The target is ribosomal protein L11 methyltransferase from Leeuwenhoekiella, possibly just one domain of it.

Target sequence: MLLLILPNAEVFKTLEARVAALLIPSEFKIDEALKAPILLDDGKELCGEAKINTYLDSLENFTKQWYACRCDMFP

Starting nanobody (numbered sequentially along the chain): EVQLLESGGGLVQAGDSLRLSCAASGRTDSRYPMGWFRQAPGKEREFVAAISWSGGNTYYADSVKGRFTISRDNAKNTVYLQMNSLKPEDTAIYYCAALKGSYYSYWSGDSLVEYWGQGTQVTVSS

Predicted complex (target, then binder):
């Protein structure tokens, strides 16, 4: 589960939209006290738009390959 | 916890269309990608389609591509599967699913699905 915490929803709406387009469950929060957005992924913390976007690039490529390659996982 | 309830299944003839619905309840602030799976008699459950929470990315099994369309309405917490040009081979129980996924879940070999619906029967006669 991804948790995206933003200082401001309007300023970072592109980042929110990017996370929402992943095939990964996510939660979203606003914290106006933050200076930069934070992404949490199972104990991994990424602070700042640049680090988050780099991480999202990796996630998008990984999930795209998974579903494009017929991901029939055993139950 | 999330509960999923499918509806819209039934008996139709080859060439007909059906639209399945999946209503989600019990969820909190979690934004789940959603999927459809199906299981024909004597076969293993197979992937049909998936959609991101935003609806911006969709994926389809080759056997349904061009005939089926997954969509969602987040205001209603509902996911749809529009099934066109139905064939007898599409006969199955159709399951709605809330997809789990993280970098680590995919590597661990865990199931793609966090919550399953109860299923709805689709029967396509020739």
């Amino acid at each position: 589960m991804l948790l995206l915490i933003l200082p401001n929803a309007e300023v970072f709406k592109t980042l929110e939209a990017r996370v929402a387009a992943l095939l990964i469950p996510s939660e979203f929060k606003i914290d106006e006290a933050l200076k930069a957005p934070i992404l949490l992924d199972d104990g991994k913390e990424l602070c700042g738009e640049a680090k988050i976007n780099t991480y999202l690039d990796s996630l998008e490529n990984f999930t795209k390959q998974w579903y494009a390659c017929r991901c029939d996982m055993f139950p | 916890e999330v509960q999923l309830l499918e509806s819209g299944g039934g008996l139709v003839q080859a060439g007909d269309s059906l639209r399945l619905s999946c209503a989600a309840s019990g969820r909190t602030d979690s934004r789940y990608p959603m999927g459809w799976f199906r299981q024909a008699p004597g076969k293993e459950r197979e992937f049909v389609a998936a959609i991101s929470w935003s609806g911006g990315n969709t994926y389809y099994a080759d056997s349904v591509k061009g005939r089926f369309t997954i969509s969602r309405d987040n205001a209603k917490n509902t996911v749809y599967l529009q099934m066109n040009s139905l064939k007898p081979e599409d006969t199955a129980i159709y399951y709605c699913a809330a997809l789990k996924g993280s970098y680590y879940s995919y590597w661990s070999g865990d199931s793609l699905v966090e919550y399953w619906g109860q299923g709805t029967q689709v029967t396509v006669s020739s």

Every structure and binding outcome here is computed, not measured.

The first design makes Y103L in the binder's CDR3, where Tyr103 only grazes the target's Tyr55 and Leu59. Predicted binding is essentially unchanged. The leucine rests against the target's Leu59 and Phe62, but this hydrophobic contact brings no clear gain, and the starting sequence remains the running best.

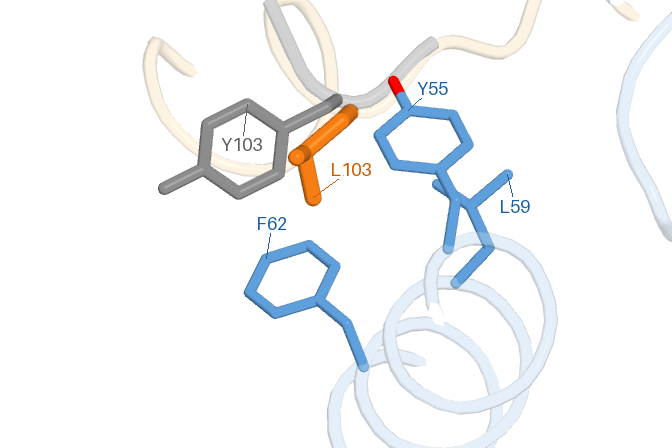
Y103L beside target Tyr55, Leu59 and Phe62, with the old side chain gray, the new one orange and target residues blue. These views use one predicted model apiece and draw its polar contacts as dashes; the text goes by what most predictions agree on, which may be fewer bonds.

Next come D29S and S30A in CDR1, with S102N in CDR3. Asp29 skims the target's Ser26 and Glu27, Ser30 contacts its Met1 and hydrogen-bonds to Glu27, and Ser102 lightly brushes its Met1 and Asp41. Predicted binding is stronger, so this becomes the running best. Ser29 takes over the bond to Glu27, Ala30 stays against Met1, and Asn102 reaches the target's Trp66. Removing a negative charge near Glu27 plausibly helps, though no substitution is tested alone.

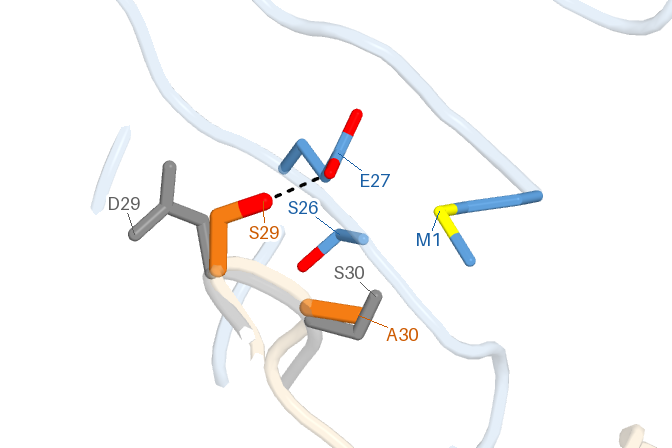
D29S and S30A near target Met1, Ser26 and Glu27.

D110P replaces a CDR3 aspartate with no steady target contact. The result is a poorer predicted binder. Proline makes no steady contact either, but the binder's Tyr104 leaves the target's Ile24 and Asp41, and binder Asp62 comes near the like-charged target Asp72. A constrained backbone here may reshape the loop.

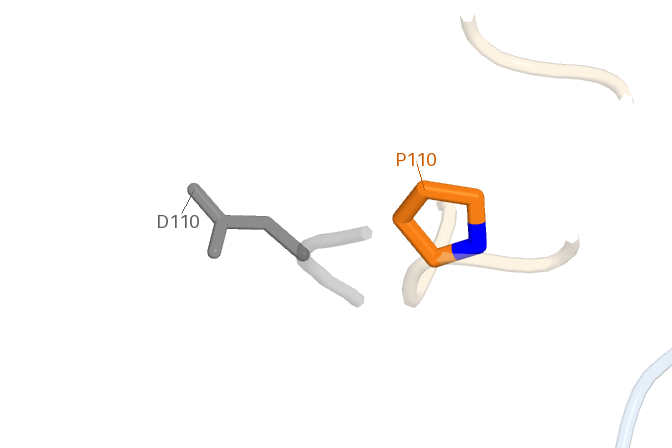
D110P, with no target residue close enough to draw.

In CDR2, S52Y changes a serine that sits against the target's Ala21. This is expected to reduce affinity sharply. No reliable binding arrangement emerges, probably because an aromatic ring needs more room than exists where CDR2 meets the target backbone.

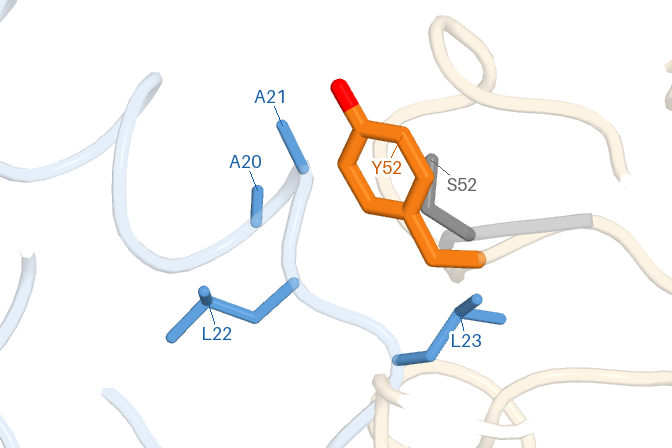
S52Y overlaid on the earlier pose, near target Ala20, Ala21, Leu22 and Leu23.

Another design combines A50Y, I51Y and Y106Q. In CDR2, Ala50 and Ile51 graze the target's Leu23, and Ala50 also its Tyr67; in CDR3, Tyr106 lies against target Phe62 and Phe74. Predicted binding is much weaker, and the complex cannot be modelled with confidence. Crowding in CDR2, lost aromatic packing, or both could be responsible.

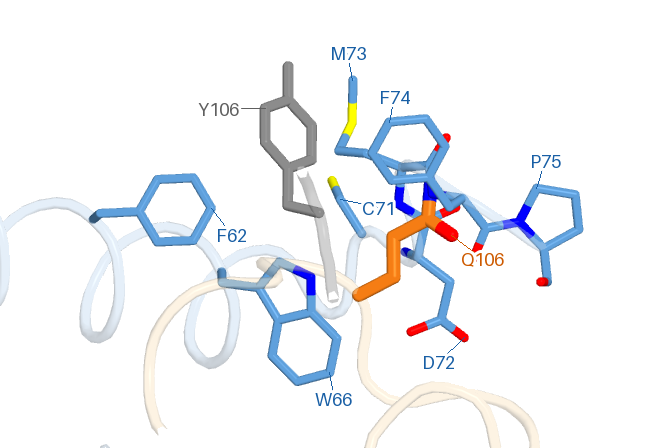
Y106Q overlaid on the earlier pose, near target Phe62, Trp66 and Phe74.

R31N, S52W and L112Y span all three loops. Arg31 forms a salt bridge with the target's Glu16 and a backbone hydrogen bond with its Ser26, Ser52 touches target Ala21, and Leu112 touches target Trp66. This is a far poorer predicted binder, with no dependable pose. The ring at position 52 is a suspect, given S52Y, but asparagine also cannot preserve the salt bridge.

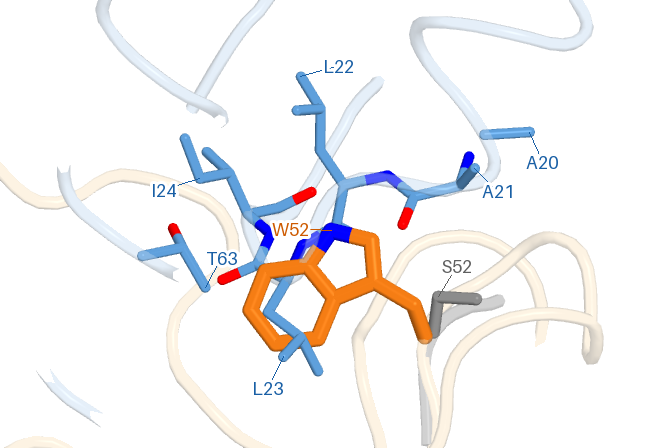
S52W overlaid on the earlier pose, near target Ala20, Ala21 and Leu23.

With A30S, R31I and N102R, the residues replaced are Ala30 on the target's Met1, Arg31 paired with its Glu16 and Ser26, and Asn102 on its Trp66. Predicted binding is again far weaker, and the nanobody's placement is uncertain. Losing the salt bridge may matter, as may putting a charged arginine against a largely hydrophobic surface.

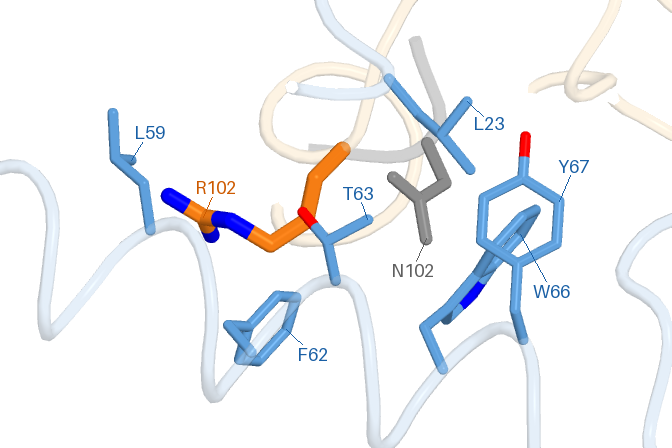
N102R among target Leu23, Phe62, Thr63 and Trp66.

The next design carries S52V, Y59W and N102W. Ser52 contacts the target's Ala21, CDR2's Tyr59 covers its Leu23, Thr63 and Tyr67, and Asn102 meets its Trp66. Expected affinity stays about level, so the running best is kept. Val52 touches target Ala21, Leu22 and Leu23, suggesting that a compact side chain fits. Trp102 spreads over target Leu23, Phe62, Thr63 and Trp66 and hydrogen-bonds to Thr63. However, Trp59 loses Thr63 and the binder's Phe47 leaves Tyr67, so gains and losses may cancel.

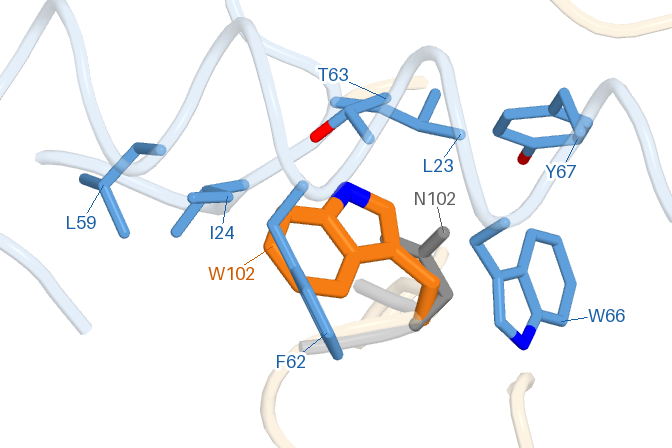
N102W among target Leu23, Phe62, Thr63 and Trp66.

N57I, Y104F and Y106F each remove a polar group. CDR2's Asn57 hydrogen-bonds to the backbone of target Ala21. Tyr104 contacts target Met1, Ile24 and Asp41, bonding to the Met1 backbone and to Asp41, while Tyr106 rests on target Phe62 and Phe74. Together they are expected to reduce affinity. Ile57 makes only glancing contact, Phe104 has no steady partner, and Phe106 moves to target Trp66 and Arg70. The lost hydrogen bonds are a likely cause, although binder Ser52 gains one to Ala21.

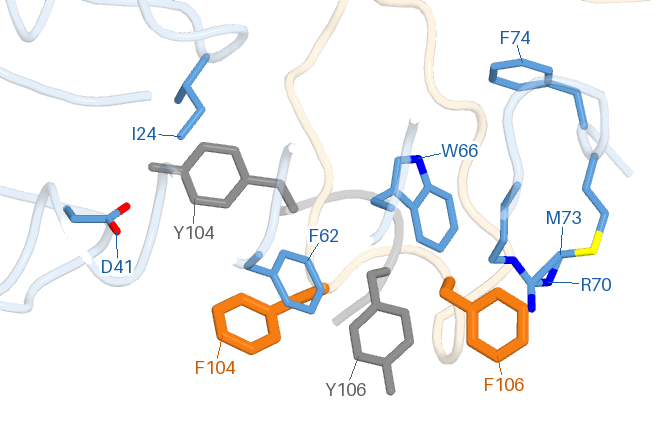
Y104F and Y106F near target Ile24, Asp41, Phe62, Trp66 and Arg70.

G56D in CDR2 comes with Y103G and S111M in CDR3. Gly56 and Ser111 have no steady contacts, whereas Tyr103 now lies on the target's Leu59 and Phe62. The combination is a better predicted binder and becomes the running best. The pose shifts: Gly103 hydrogen-bonds through its backbone to target Asp41, Met111 meets target Phe74, and Asp56 grazes target Ala21. Binder Tyr104 gives up its own bond to Asp41, and Asn102 leaves target Trp66. Glycine may let the loop settle differently, but the credit belongs to the set.

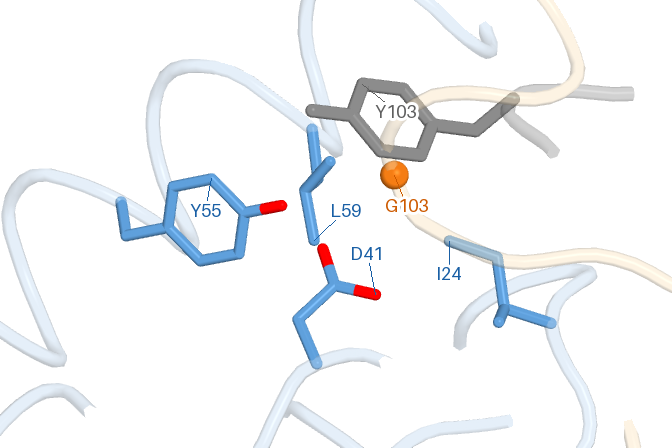
Y103G near target Ile24, Asp41, Tyr55 and Leu59, with the old binder overlaid on the new pose.

G101Y, N102H and D110I all fall in CDR3. Gly101 shares a backbone hydrogen bond with the target's Met1, Asn102 now bonds to its Asp42, and Asp110 has no steady partner. Predicted binding is weaker. Tyr101 touches target Ile24, His102 has no lasting contact, and Ile110 skims target Trp66 and Met73. These contacts apparently do not repay the lost hydrogen bonds.

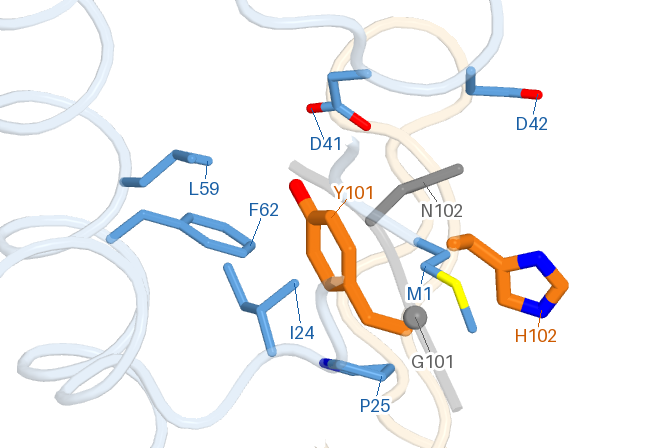
G101Y and N102H near target Met1, Ile24, Asp41 and Asp42.

S29N, Y59H and G101M alter Ser29, which bonds to the target's Glu27; Tyr59, which covers its Leu23, Thr63 and Tyr67; and Gly101, which bonds to its Met1 backbone. A large drop in affinity is expected. Asn29 touches Glu27 without the bond, His59 loses Thr63, and Met101 turns up at Tyr67, away from Met1. The binder's Ala50 also leaves Leu23. Several small losses may add up.

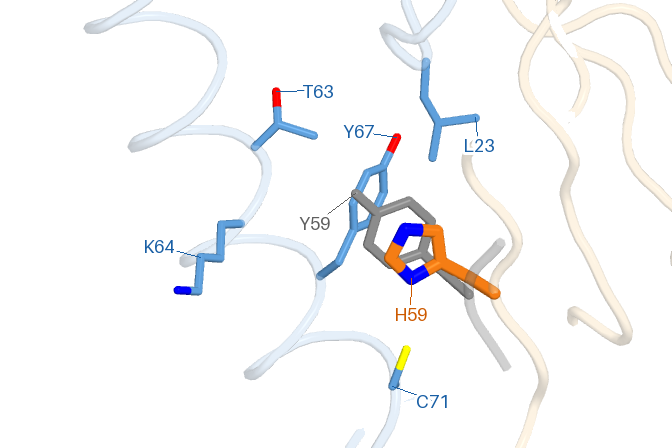
Y59H beside target Leu23, Thr63 and Tyr67.

Next are W53I, Y59F and G109S. CDR2's Trp53 lies against the target's Ala20 and shares a backbone hydrogen bond with it, Tyr59 contacts target Leu23, Thr63 and Tyr67, and CDR3's Gly109 brushes target Trp66. The design is a much poorer predicted binder, without a trustworthy pose. Losing the broad tryptophan ring could contribute, but the substitutions cannot be separated.

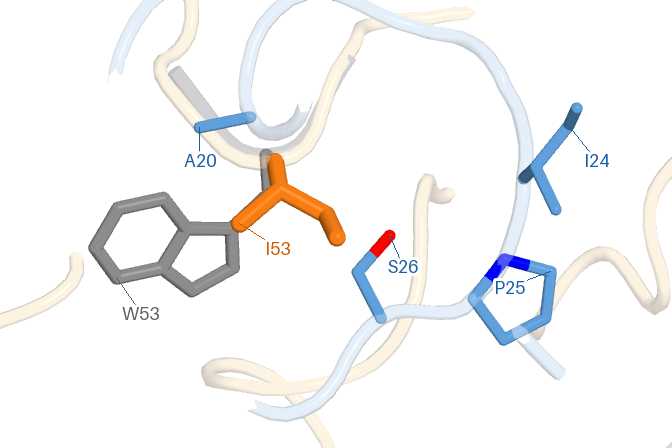
W53I near target Ala20, Ile24, Pro25 and Ser26.

S29H, W53V and G101L replace residues that hydrogen-bond to the target's Glu27, Ala20 and Met1, respectively. Predicted binding is far weaker. Val53 keeps the Ala20 contacts, but His29 only skims Glu27, and Leu101 moves to target Leu23, Phe62 and Trp66, bonding to the Leu23 backbone. The pose shifts and binder Arg31 loses its salt bridge to target Glu16. Each larger residue tried at position 101 loses the Met1 bond, suggesting that glycine suits this loop's shape.

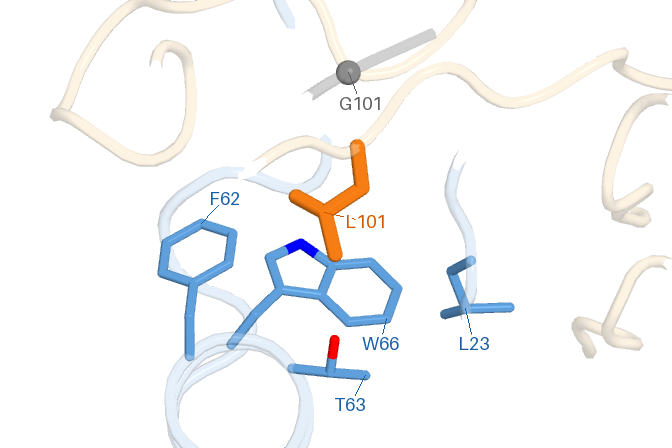
G101L near target Leu23, Phe62 and Trp66, with the old binder overlaid on the new pose.

Another design makes R31Q, P33I and G103R. Arg31 engages the target's Glu16, Ser26 and Phe28, CDR1's Pro33 nestles against its Leu23, Ile24 and Pro25, and Gly103 bonds to its Asp41. These substitutions are expected to reduce affinity greatly, and no convincing complex is modelled. That has happened with every replacement of Arg31, which hints that its charge matters, though other changes always accompany it.

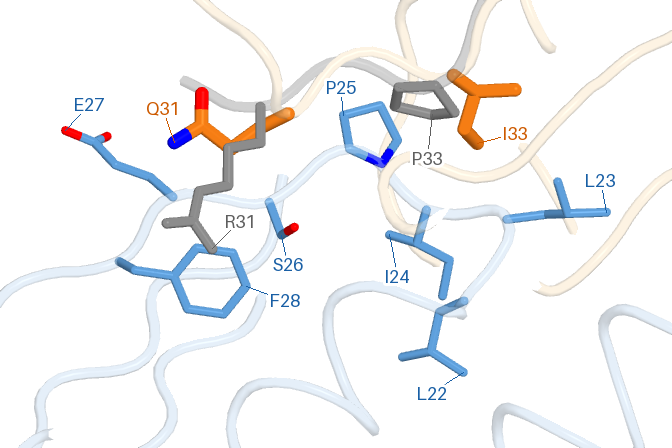
R31Q and P33I along target Leu23, Ile24, Pro25, Ser26 and Phe28.

S52H, L99P and Y106R change Ser52 on the target's Ala21, CDR3's Leu99 loosely beside its Pro25 and Tyr67, and Tyr106 on its Ile24 and Phe62. Predicted binding is much weaker, with the pose unresolved. Another ring at position 52 may be enough to explain this, although proline could distort CDR3 and arginine is a poor match for hydrophobic neighbors.

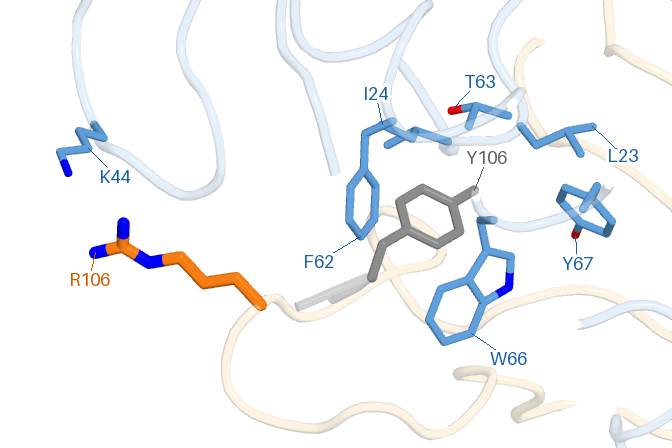
Y106R overlaid on the earlier pose, near target Ile24, Phe62 and Trp66.

S29N, A50Q and G103P act on Ser29 at the target's Glu27, Ala50 at its Leu23 and Gly103 at its Asp41. The outcome is a far poorer predicted binder. Gln50 touches target Leu23 and Tyr67 and Pro103 touches target Ile24, but the hydrogen bonds from positions 29 and 103 disappear, which may explain the decline. Proline has no backbone NH to offer an aspartate.

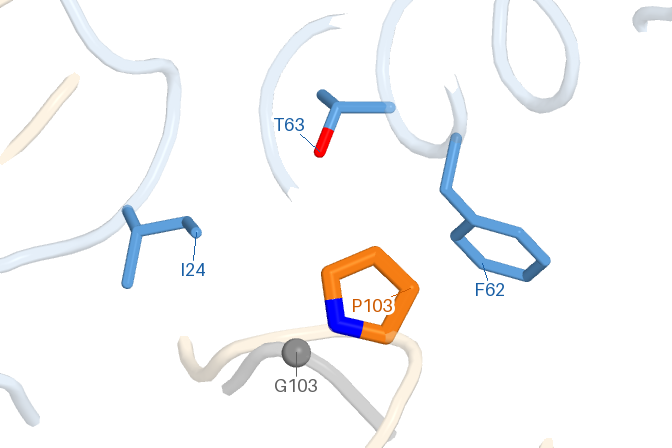
G103P near target Ile24, Phe62 and Thr63, with the old binder overlaid on the new pose.

S105P changes a CDR3 serine with no steady target contact. It is expected to enhance affinity and is carried forward. Pro105 has no steady contact either, but binder Asn102 now lies against target Thr63 and Trp66 and hydrogen-bonds to Thr63. The benefit seems indirect, perhaps from proline holding the loop in a favorable shape.

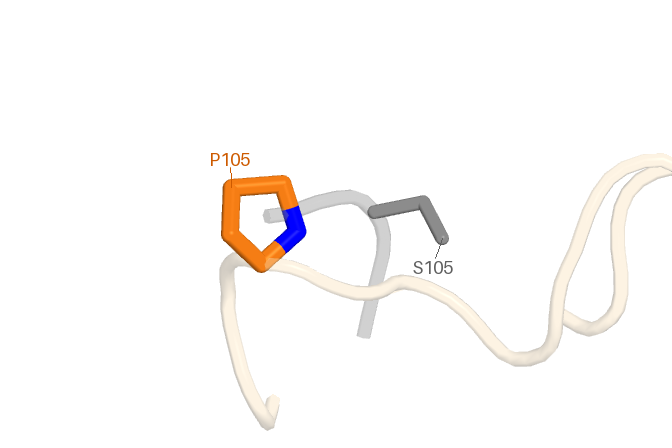
S105P, with the old binder overlaid on the new pose and no target residue close enough to draw.

That design is the best overall. It carries D29S, S30A, G56D, S102N, Y103G, S105P and S111M, has a confidently modelled interface, and is a far better predicted binder than the start.

Final sequence: EVQLLESGGGLVQAGDSLRLSCAASGRTSARYPMGWFRQAPGKEREFVAAISWSGDNTYYADSVKGRFTISRDNAKNTVYLQMNSLKPEDTAIYYCAALKGNGYPYWSGDMLVEYWGQGTQVTVSS

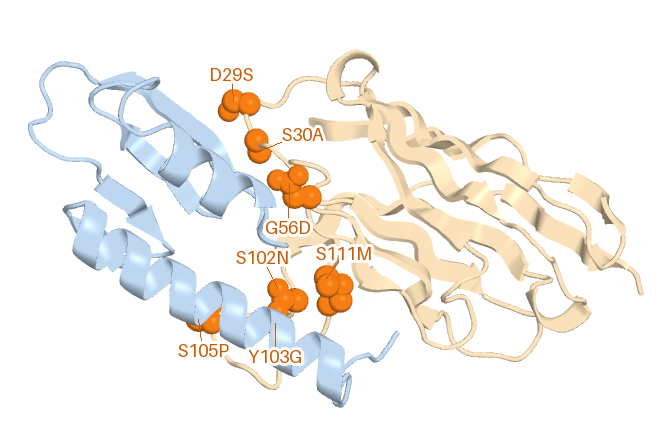
The final complex, with the target pale blue, the binder pale orange and changed side chains as orange spheres.

Against this target, the predictions favor a binder that follows the stretch from Ala20 to Glu27. In CDR1, that means a small hydrogen-bonding serine at position 29 for target Glu27, a positive Arg31 for target Glu16, and Tyr32 and Pro33 against target Pro25. In CDR2, Trp53, Ser54 and Asn57 bond to the backbone of target Ala20 and Ala21, with compact side chains at binder positions 50 and 52.

The target's hydrophobic helix face is best met by aromatic and other nonpolar side chains: binder Tyr59 on Trp66 and Tyr67, Phe47 and Met111 on Trp66, and Trp107 on Phe62. Binder Tyr104 combines packing on target Leu59 and Phe62 with a hydrogen bond to Asp41, while Asn102 supplies one to target Thr63. Loop shape appears to matter too, with glycines at 101 and 103 and proline at 105 in the favored CDR3.

The predictions argue against a ring at binder position 52 and proline at 110. Less certainly, since the evidence comes from combined substitutions, they discourage replacing Arg31, enlarging Ser29 or Gly101, and trading hydrogen bonds for extra hydrophobic contact.